The starting design was an antibody Fv modelled against a TPM domain-containing protein from an unclassified Candidatus Omnitrophota bacterium.

Target sequence: MVKYLDKNSEAEVTAAIRRAEHKTSGEIRVHLRRKCKGDVFEAARKIFHKLRMHKTKHRNAVLIYVALDSRQFAVLGDRGIHEKVGDLFWKETRDKMKSLFSQARVKEAIVAGVMDAGEKLKYYFPTEKADKNELSDTITAD

Starting design: VH: EVQLEQSGAELMKPGASVKISCKATGYKFTWYTIEWIKQRPGHSLEWIGEIDLFYDTDYYNEKVKGKVTFTADASSNTAYMQLSSLTSEDSAVYYCAREDGGDMYWGQGTTLTVSS VL: DIELTQSPATLSVTPGDSVSLSCRASQSVKDSLHWYQQKSHESPRLLIKYASESISGIPSRFSGSGSGTDFTLSINSVETEDFGVYFCQQIYKGHDTFGGGTKLDIK

The two are predicted to dock like this:
Amino acid sequence: MVKYLDKNSEAEVTAAIRRAEHKTSGEIRVHLRRKCKGDVFEAARKIFHKLRMHKTKHRNAVLIYVALDSRQFAVLGDRGIHEKVGDLFWKETRDKMKSLFSQARVKEAIVAGVMDAGEKLKYYFPTEKADKNELSDTITAD
Amino acid sequence: EVQLEQSGAELMKPGASVKISCKATGYKFTWYTIEWIKQRPGHSLEWIGEIDLFYDTDYYNEKVKGKVTFTADASSNTAYMQLSSLTSEDSAVYYCAREDGGDMYWGQGTTLTVSS
Amino acid sequence: DIELTQSPATLSVTPGDSVSLSCRASQSVKDSLHWYQQKSHESPRLLIKYASESISGIPSRFSGSGSGTDFTLSINSVETEDFGVYFCQQIYKGHDTFGGGTKLDIK
Repeated sequence: MVKYLDKNSEAEVTAAIRRAEHKTSGEIRVHLRRKCKGDVFEAARKIFHKLRMHKTKHRNAVLIYVALDSRQFAVLGDRGIHEKVGDLFWKETRDKMKSLFSQARVKEAIVAGVMDAGEKLKYYFPTEKADKNELSDTITAD
Repeated sequence: EVQLEQSGAELMKPGASVKISCKATGYKFTWYTIEWIKQRPGHSLEWIGEIDLFYDTDYYNEKVKGKVTFTADASSNTAYMQLSSLTSEDSAVYYCAREDGGDMYWGQGTTLTVSS
Repeated sequence: DIELTQSPATLSVTPGDSVSLSCRASQSVKDSLHWYQQKSHESPRLLIKYASESISGIPSRFSGSGSGTDFTLSINSVETEDFGVYFCQQIYKGHDTFGGGTKLDIK
């Protein structure tokens, strides 16, 4: 896990998740791995379920999944988001991330994806007063 | 109205396999999660796992690894749980339930008895 | 796994009494805790979701409170139909887990 992000980069990603989640009731998580065999979207779906991200009240969690050595990533939004938006909703987010990844700016790519997800979800899923819970395990890896 | 109707009671011998069905009505079957819960006589509820039909993914309690398999048939709105290599420890009532946003709608339960 | 410890194991009351049932989690589950009632030979019935949210069709005498690790189900003026076993469930993360239950008995 730590091999993918140094201590400072991990802290920056965690802080970005907290800032982004301040704007929305949606929960945002980052999952890192070295390699992904096969379809990255299917791999992300399995991790999404394993992390219990489908268990949010509004079905509005977002997973940023990164397979660094395979040069693959996915942005996966739950059913509650899909109900309100189409398949192209995350295109701009993916394009920003792809640009930064192509420059080997891994931490910046992840932070950009997290912050952009927070801004995009703000309109559909604004922060609910008193219901905001503190994050734990904001970044996972295998 | 959300309703989950489970298949009837089963009497099985050790080593056999059984498939319990859970037929759903009253909602978009493929948009929600079906959970499976075990309750042995005089014991609390034990979560077996679930299948999320929106992403077509499943997740099992580690305690049932290799024992249980979930499937679903969208054309009949029916979820299935198969238990293999049955032992007396598998004797219990098994429930399916639909979960969404904290709302839980339970089936009536299926009693499984495994005896020699 | 997140362990849920319910207390007391059994509570004997007279109809009309008011009671509180406790559920304690081994780590914070925030507000992702539900309460169920189970009568003999029946499936569980959801009473309270997300610690304190009411459920349509559940009598108002049932209420929930708490967050984090300590949760309470309150029943004001217990009726004879309320006797049974009460379970808490967490859905915050990991495998879902249930408490061991509190049996509400007639005194």

Heavy-chain residues carry the prefix H:, light-chain residues carry L:, and target residues have no prefix. Numbering runs sequentially along each chain and follows no antibody scheme. All structures and binding outcomes here were computed, not measured.

The Fv sat on a largely basic surface. CDR-H2 lay along the target helix bearing R45, K46, F48 and H49, while H:W31 and H:F54 leaned on a second helix at R79, H82 and E83. Acidic residues from both chains formed salt bridges with R52, K55, K57 and R59 in the loop after the first helix. A script chose the mutations, and each variant was built on and compared with the current lead, initially this design.

## Variant 1: H:T33→N

With H:T33→N, the binder was predicted to rank far below the starting design. The threonine, in CDR-H1, had only grazed H54 and R59. The asparagine variant could not be placed reliably on the target, so its contacts cannot explain the drop. Threonine's compact, branched shape may matter more than its light contact suggests. It was kept.

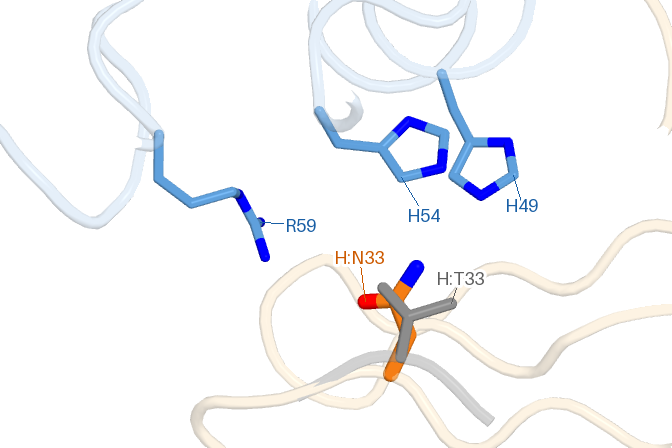
H:T33→N near H49, H54 and R59, with the old side chain gray, the new one orange and target residues blue. The close-ups each come from a single predicted structure, whose polar contacts are dashed; some don't hold up in repeat predictions, and the text doesn't count them.

## Variant 2: L:Y50→T

Carrying L:Y50→T, the binder was expected to attach less firmly. This CDR-L2 tyrosine had rested against K57, and aromatic rings make good partners for the long lysine side chain. Threonine is probably too short to do the same, although the variant's binding position was too uncertain to confirm that. Tyrosine stayed.

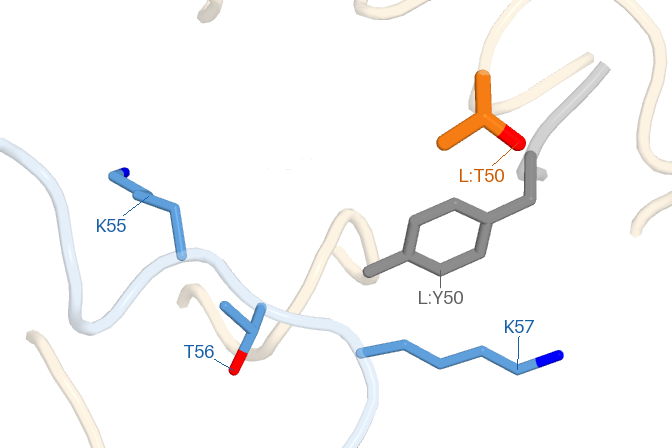
L:Y50→T with the target's K55, T56 and K57.

## Variant 3: H:Y59→W

H:Y59→W yielded a binder predicted to grip about as firmly as the current lead. Tryptophan lay against H49 and R52, just as this CDR-H2 tyrosine had, and L:I91 gained a backbone hydrogen bond to R52. The larger ring found no new partner, so either aromatic seemed adequate. The mutation was not adopted.

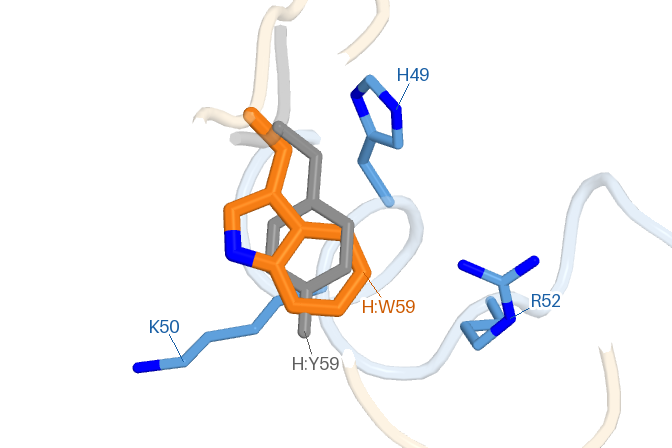
H:Y59→W beside H49, K50 and R52.

## Variant 4: H:F54→Q

For the H:F54→Q variant, the predicted strength of binding shrank. The phenylalanine in CDR-H2 had nestled against R79 and H82, whose flat side chains suit an aromatic ring. No dependable model of the glutamine complex emerged, but losing that broad nonpolar face is a plausible cause. The lead was unchanged.

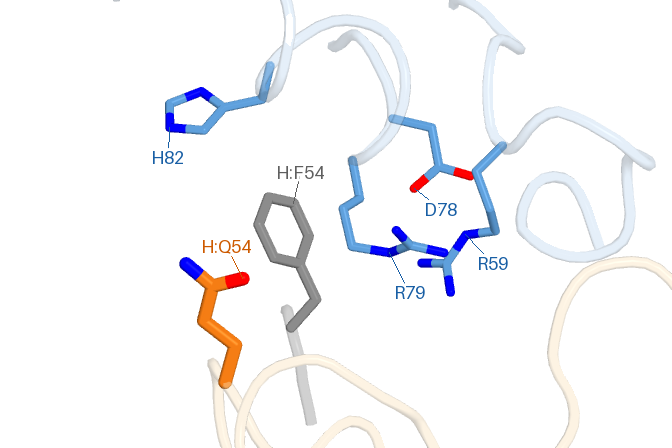
H:F54→Q, with the variant laid onto the earlier design's pose, near R59, D78, R79 and H82.

## Variant 5: H:T33→F

Under H:T33→F, the computed affinity moved downward. Phenylalanine pressed against H54 and K55, making fuller contact than threonine had, but H:T57 lost its backbone hydrogen bond to H49. More contact at one residue need not help the whole interface. Both replacements here were larger than threonine, which suggests limited room, and threonine again remained.

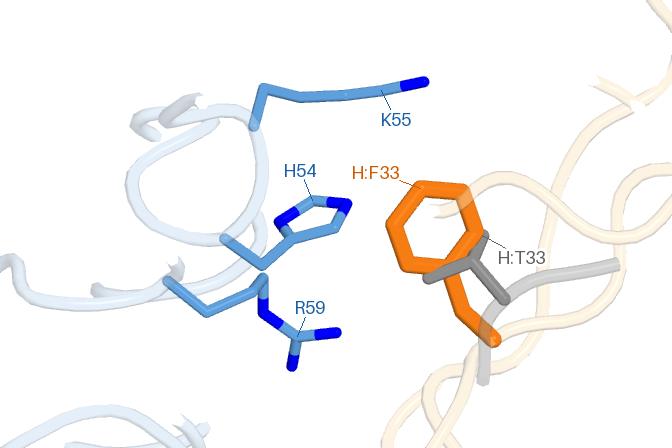
H:T33→F alongside H54, K55 and R59.

## Variant 6: L:G94→R

The modelled effect of L:G94→R on binding was roughly neutral. This CDR-L3 position hydrogen-bonded to R52 through its backbone, which arginine did as well as glycine. Nearby, H:E50 lost its salt bridge to R52 but settled against H49, while H:Y59 lost contact with R52 and H:T57 its backbone bond to H49. The new side chain added no contact of its own and was not kept.

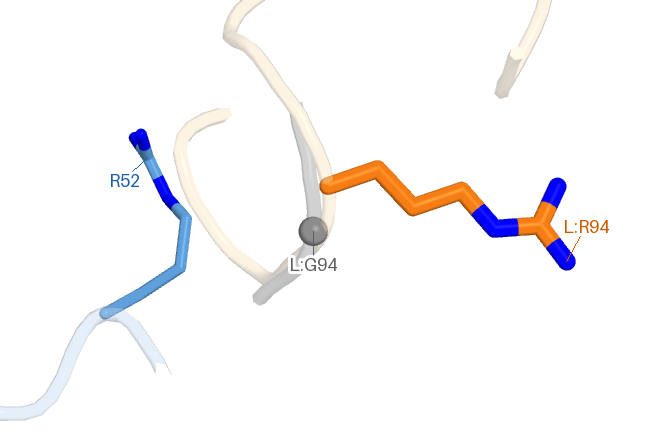
L:G94→R next to the target's R52.

## Variant 7: H:E50→S

With H:E50→S, the binder likely ranked above the current lead, according to the prediction. The CDR-H2 glutamate had formed salt bridges with R52 and K55 and hydrogen bonds with H49 and H54. Serine retained only the bond to H49, yet H:T33 now settled against H54, H:D52 against H49 and H:E99 against K55.

A smaller side chain may have let these neighbours fit more closely in this design. Salt bridges also carry the cost of stripping water from charged groups, so giving them up is not always a loss. This variant became the current lead.

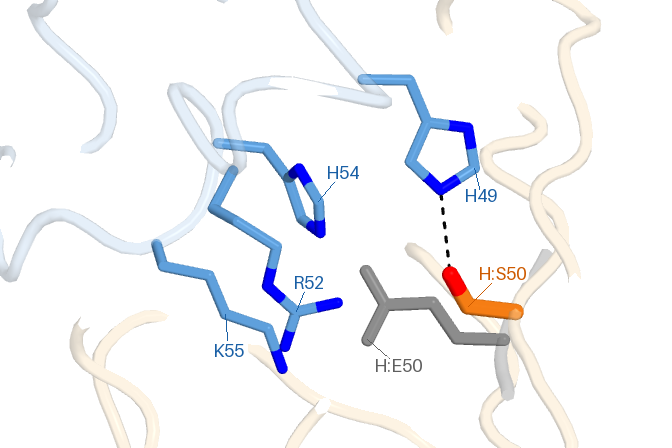
H:E50→S among H49, R52, H54 and K55.

## Variant 8: H:D52→Y

Carrying H:D52→Y, the binder was predicted to attach far more firmly. In the current lead, this CDR-H2 aspartate touched only H49. Tyrosine fitted among F48, H49, H54 and R59 and formed hydrogen bonds with R59 and D78, although H:T57 gave up its backbone bond to H49.

The ring apparently filled a site lined with flat side chains, while its hydroxyl could satisfy polar partners. Tyrosine suits places that need both kinds of chemistry. The mutation was carried forward with H:E50→S.

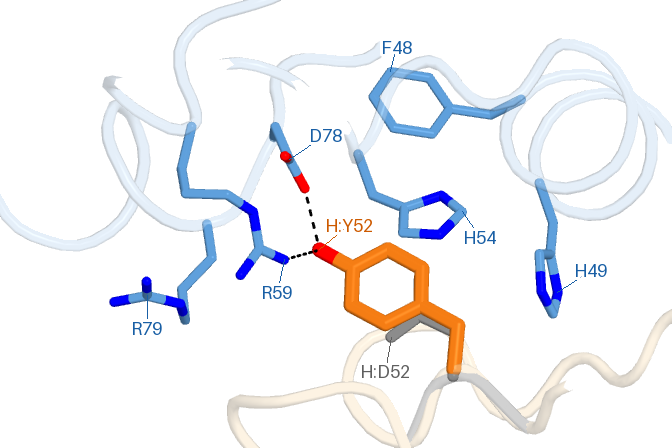
H:D52→Y with F48, H49, H54, R59, D78 and R79.

## Variant 9: L:K30→R

L:K30→R gave a binder whose modelled grip was about as firm as the current lead's. The CDR-L1 lysine had just brushed N133 and L135, in a loop near the target's C-terminus. Arginine lay more fully against N133, but exchanging one long positive side chain for another apparently mattered little here. Lysine was retained.

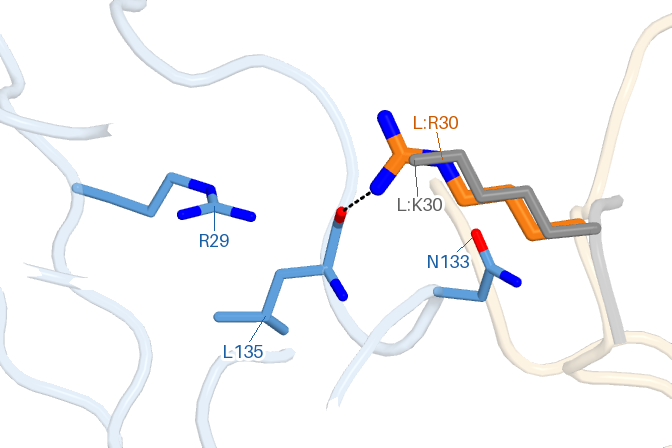
L:K30→R near the target's R29, N133 and L135.

## Variant 10: H:G101→Y

For the H:G101→Y variant, the expected strength of binding grew. Glycine in CDR-H3 had made only glancing contact with T56, K57 and R59. Tyrosine lay against T56, K57 and E134 and hydrogen-bonded to K132 and E134, spanning the basic loop and the C-terminal loop.

The surroundings shifted too. H:W31 gained a backbone hydrogen bond to R59, L:E53 a salt bridge to K132 and L:I91 contact with K55. The salt bridges from H:E35 to K55 and H:D100 to R79 disappeared, as did H:Y32's contact with R79. Filling the space beside the glycine seemingly outweighed those losses, and the tyrosine joined the current lead.

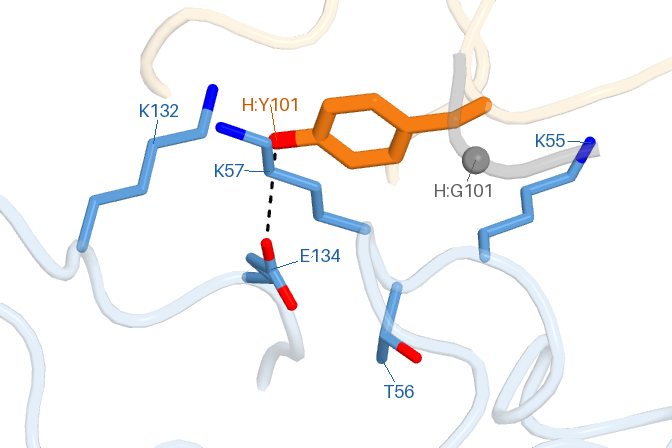
H:G101→Y with K55, T56, K57, K132 and E134.

## Variant 11: H:Y55→E

Under H:Y55→E, the predicted affinity moved sharply downward. The CDR-H2 tyrosine had been tucked against R45, F48 and L76, with a hydrogen bond to the backbone of G77 on a target strand. Glutamate formed a salt bridge with R45 but lost the other partners and brought negative charge close to D78. H:Y52 also lost contact with F48, and H:Y101 its bond to K132. The salt bridge was evidently a poor substitute for a ring in this partly hydrophobic site, and the variant was dropped.

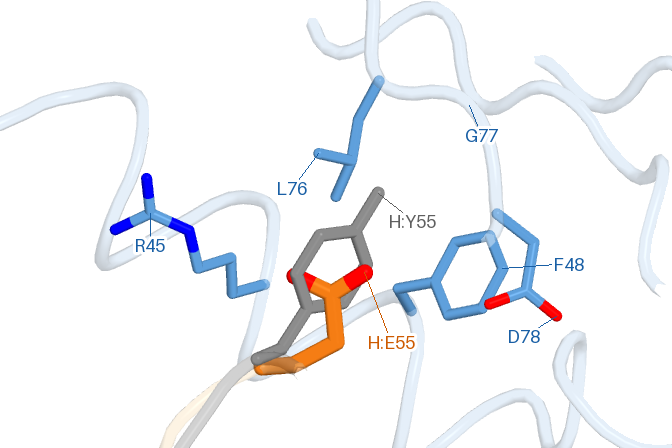
H:Y55→E among R45, F48, L76, G77 and D78.

## Variant 12: L:Y92→R

The computed effect of L:Y92→R, judged against the current lead, was about neutral. Arginine preserved this CDR-L3 position's contact with S136 and added a hydrogen bond to the backbone of L135. That bond may have been too exposed to water to contribute much. The lead kept its tyrosine.

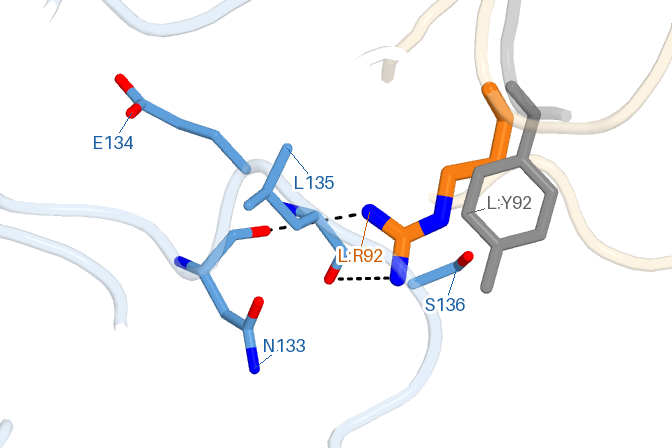
L:Y92→R beside N133, E134, L135 and S136.

## Variant 13: H:S50→E

With H:S50→E, which restored the original residue, the binder was predicted to rank alongside the current lead. Glutamate kept the hydrogen bond to H49 and recovered its bond to H54 and its salt bridges with R52 and K55. H:E35 again paired with K55, and contacts from H:Y59 to R52 and H:E99 to K55 returned, while L:I91 lost touch with K55.

Serine's earlier advantage was no longer apparent with H:Y52 and H:Y101 present, so it seems to have depended on the surrounding residues. With nothing clear gained by reverting, serine stayed.

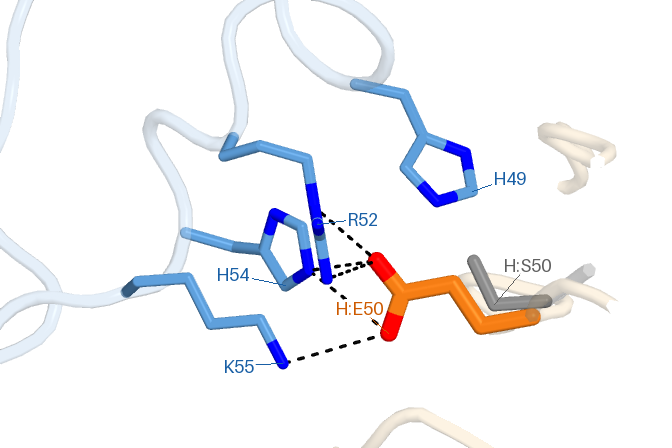
H:S50→E among H49, R52, H54 and K55.

## Variant 14: H:T57→K

Carrying H:T57→K, the binder was expected to attach far less firmly. The CDR-H2 threonine had sat against R45, K46 and H49 on the helix, its side chain hydrogen-bonded to H49. Lysine reached E42 for a salt bridge and still touched R45 and H49, but it left K46 and bonded to H49 only through its backbone. H:Y101 also lost its bond to K132. A long, flexible residue probably could not reproduce threonine's close fit, and it was discarded.

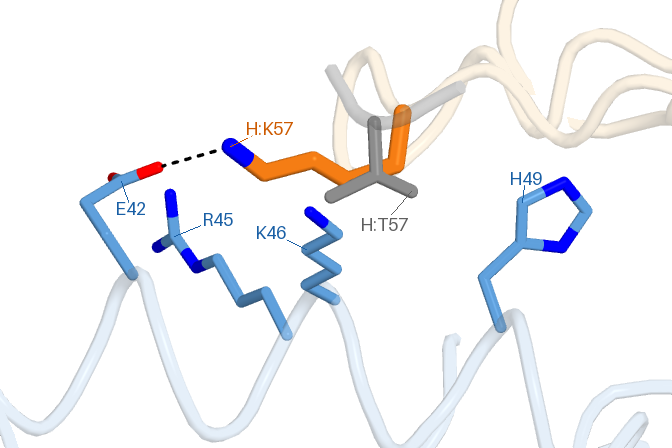
H:T57→K along E42, R45, K46 and H49.

## Variant 15: H:Y101→Q

H:Y101→Q yielded a binder predicted to grip less firmly than the current lead. Glutamine touched K57 and hydrogen-bonded to its backbone, but no longer engaged T56, K132 or E134. The L:E53 salt bridge to K132 vanished, along with contacts from H:Y52 to R59 and L:I91 to K55, though H:E35 regained K55. Hydrogen bonding without the ring's reach seemed insufficient, so tyrosine remained.

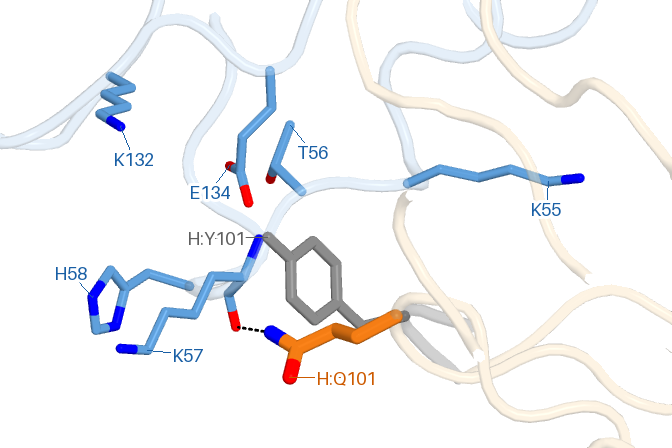
H:Y101→Q with K55, T56, K57, H58, K132 and E134.

## Variant 16: H:Y101→K

For the H:Y101→K variant, the modelled strength of binding fell. Lysine lay against K57 and R59, with its positive charge near R79, and missed K132 and E134. H:E35 and H:D100 gained salt bridges and H:Y32 touched R79 again, but H:W31 and H:Y52 lost interactions with R59, and L:E53 lost K132. Repulsion may have contributed, yet neutral glutamine had also fared worse. The likelier shared cause was the broken link between the target loops. The lead was unchanged.

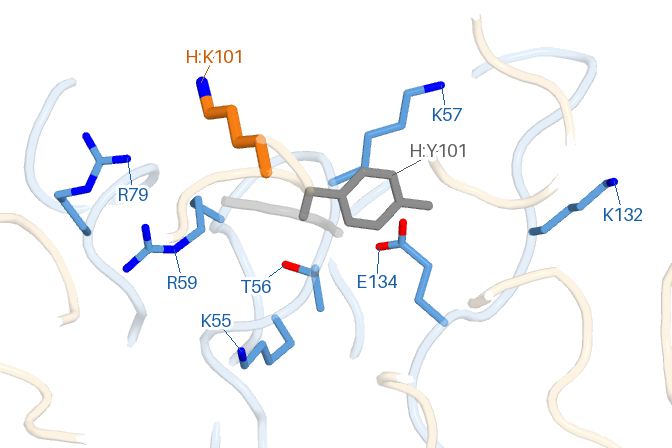
H:Y101→K with K55, T56, K57, R59, R79, K132 and E134.

## Variant 17: H:T57→E

Under H:T57→E, the computed affinity dropped steeply. Glutamate touched R45 and K46 and formed a salt bridge with K46, but only a backbone bond remained with H49. Both charges had now found a partner here and both had fared far worse. This points to threonine's small size and side-chain bond to H49 as the features that mattered, and it was retained.

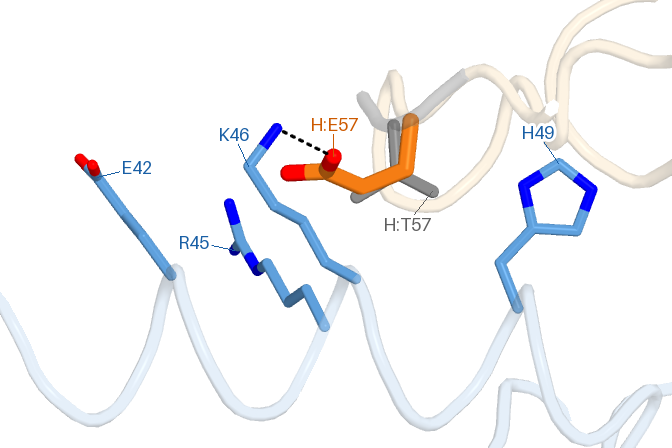
H:T57→E along E42, R45, K46 and H49.

## The resulting design and its site

The best design overall carried H:E50→S + H:D52→Y + H:G101→Y. It was predicted to bind far better than the start, with a confidently modelled interface.

Final design: VH: EVQLEQSGAELMKPGASVKISCKATGYKFTWYTIEWIKQRPGHSLEWIGSIYLFYDTDYYNEKVKGKVTFTADASSNTAYMQLSSLTSEDSAVYYCAREDYGDMYWGQGTTLTVSS VL: DIELTQSPATLSVTPGDSVSLSCRASQSVKDSLHWYQQKSHESPRLLIKYASESISGIPSRFSGSGSGTDFTLSINSVETEDFGVYFCQQIYKGHDTFGGGTKLDIK

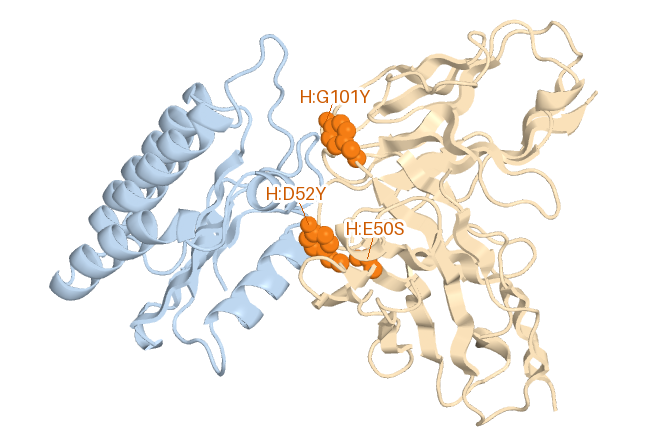
The whole final complex, with the target pale blue, the binder pale orange and side chains that differ from the start as orange spheres.

Despite the target's many positive charges, the predictions favor aromatic fit over extra salt bridges. CDR-H2 carries much of the interface, with tyrosine at H:52 among F48, H49, H54 and R59, phenylalanine at H:54 against R79 and H82, and tyrosine at H:55 against R45, F48 and L76. In CDR-H3, they favor tyrosine at H:101, linking T56 and K57 to K132 and E134.

They also favor compact threonines at H:33 and H:57 and, with less structural evidence, tyrosine at L:50. H:50 accepts serine or glutamate once H:Y52 and H:Y101 are in place, and H:59 accepts tyrosine or tryptophan. Arginine is tolerated at L:30, L:92 and L:94 without clear benefit. The changes to avoid are enlarging H:33, putting a long charged residue at H:57, and trading the rings at H:54, H:55 or H:101 for flexible polar or charged side chains, even when a salt bridge is within reach.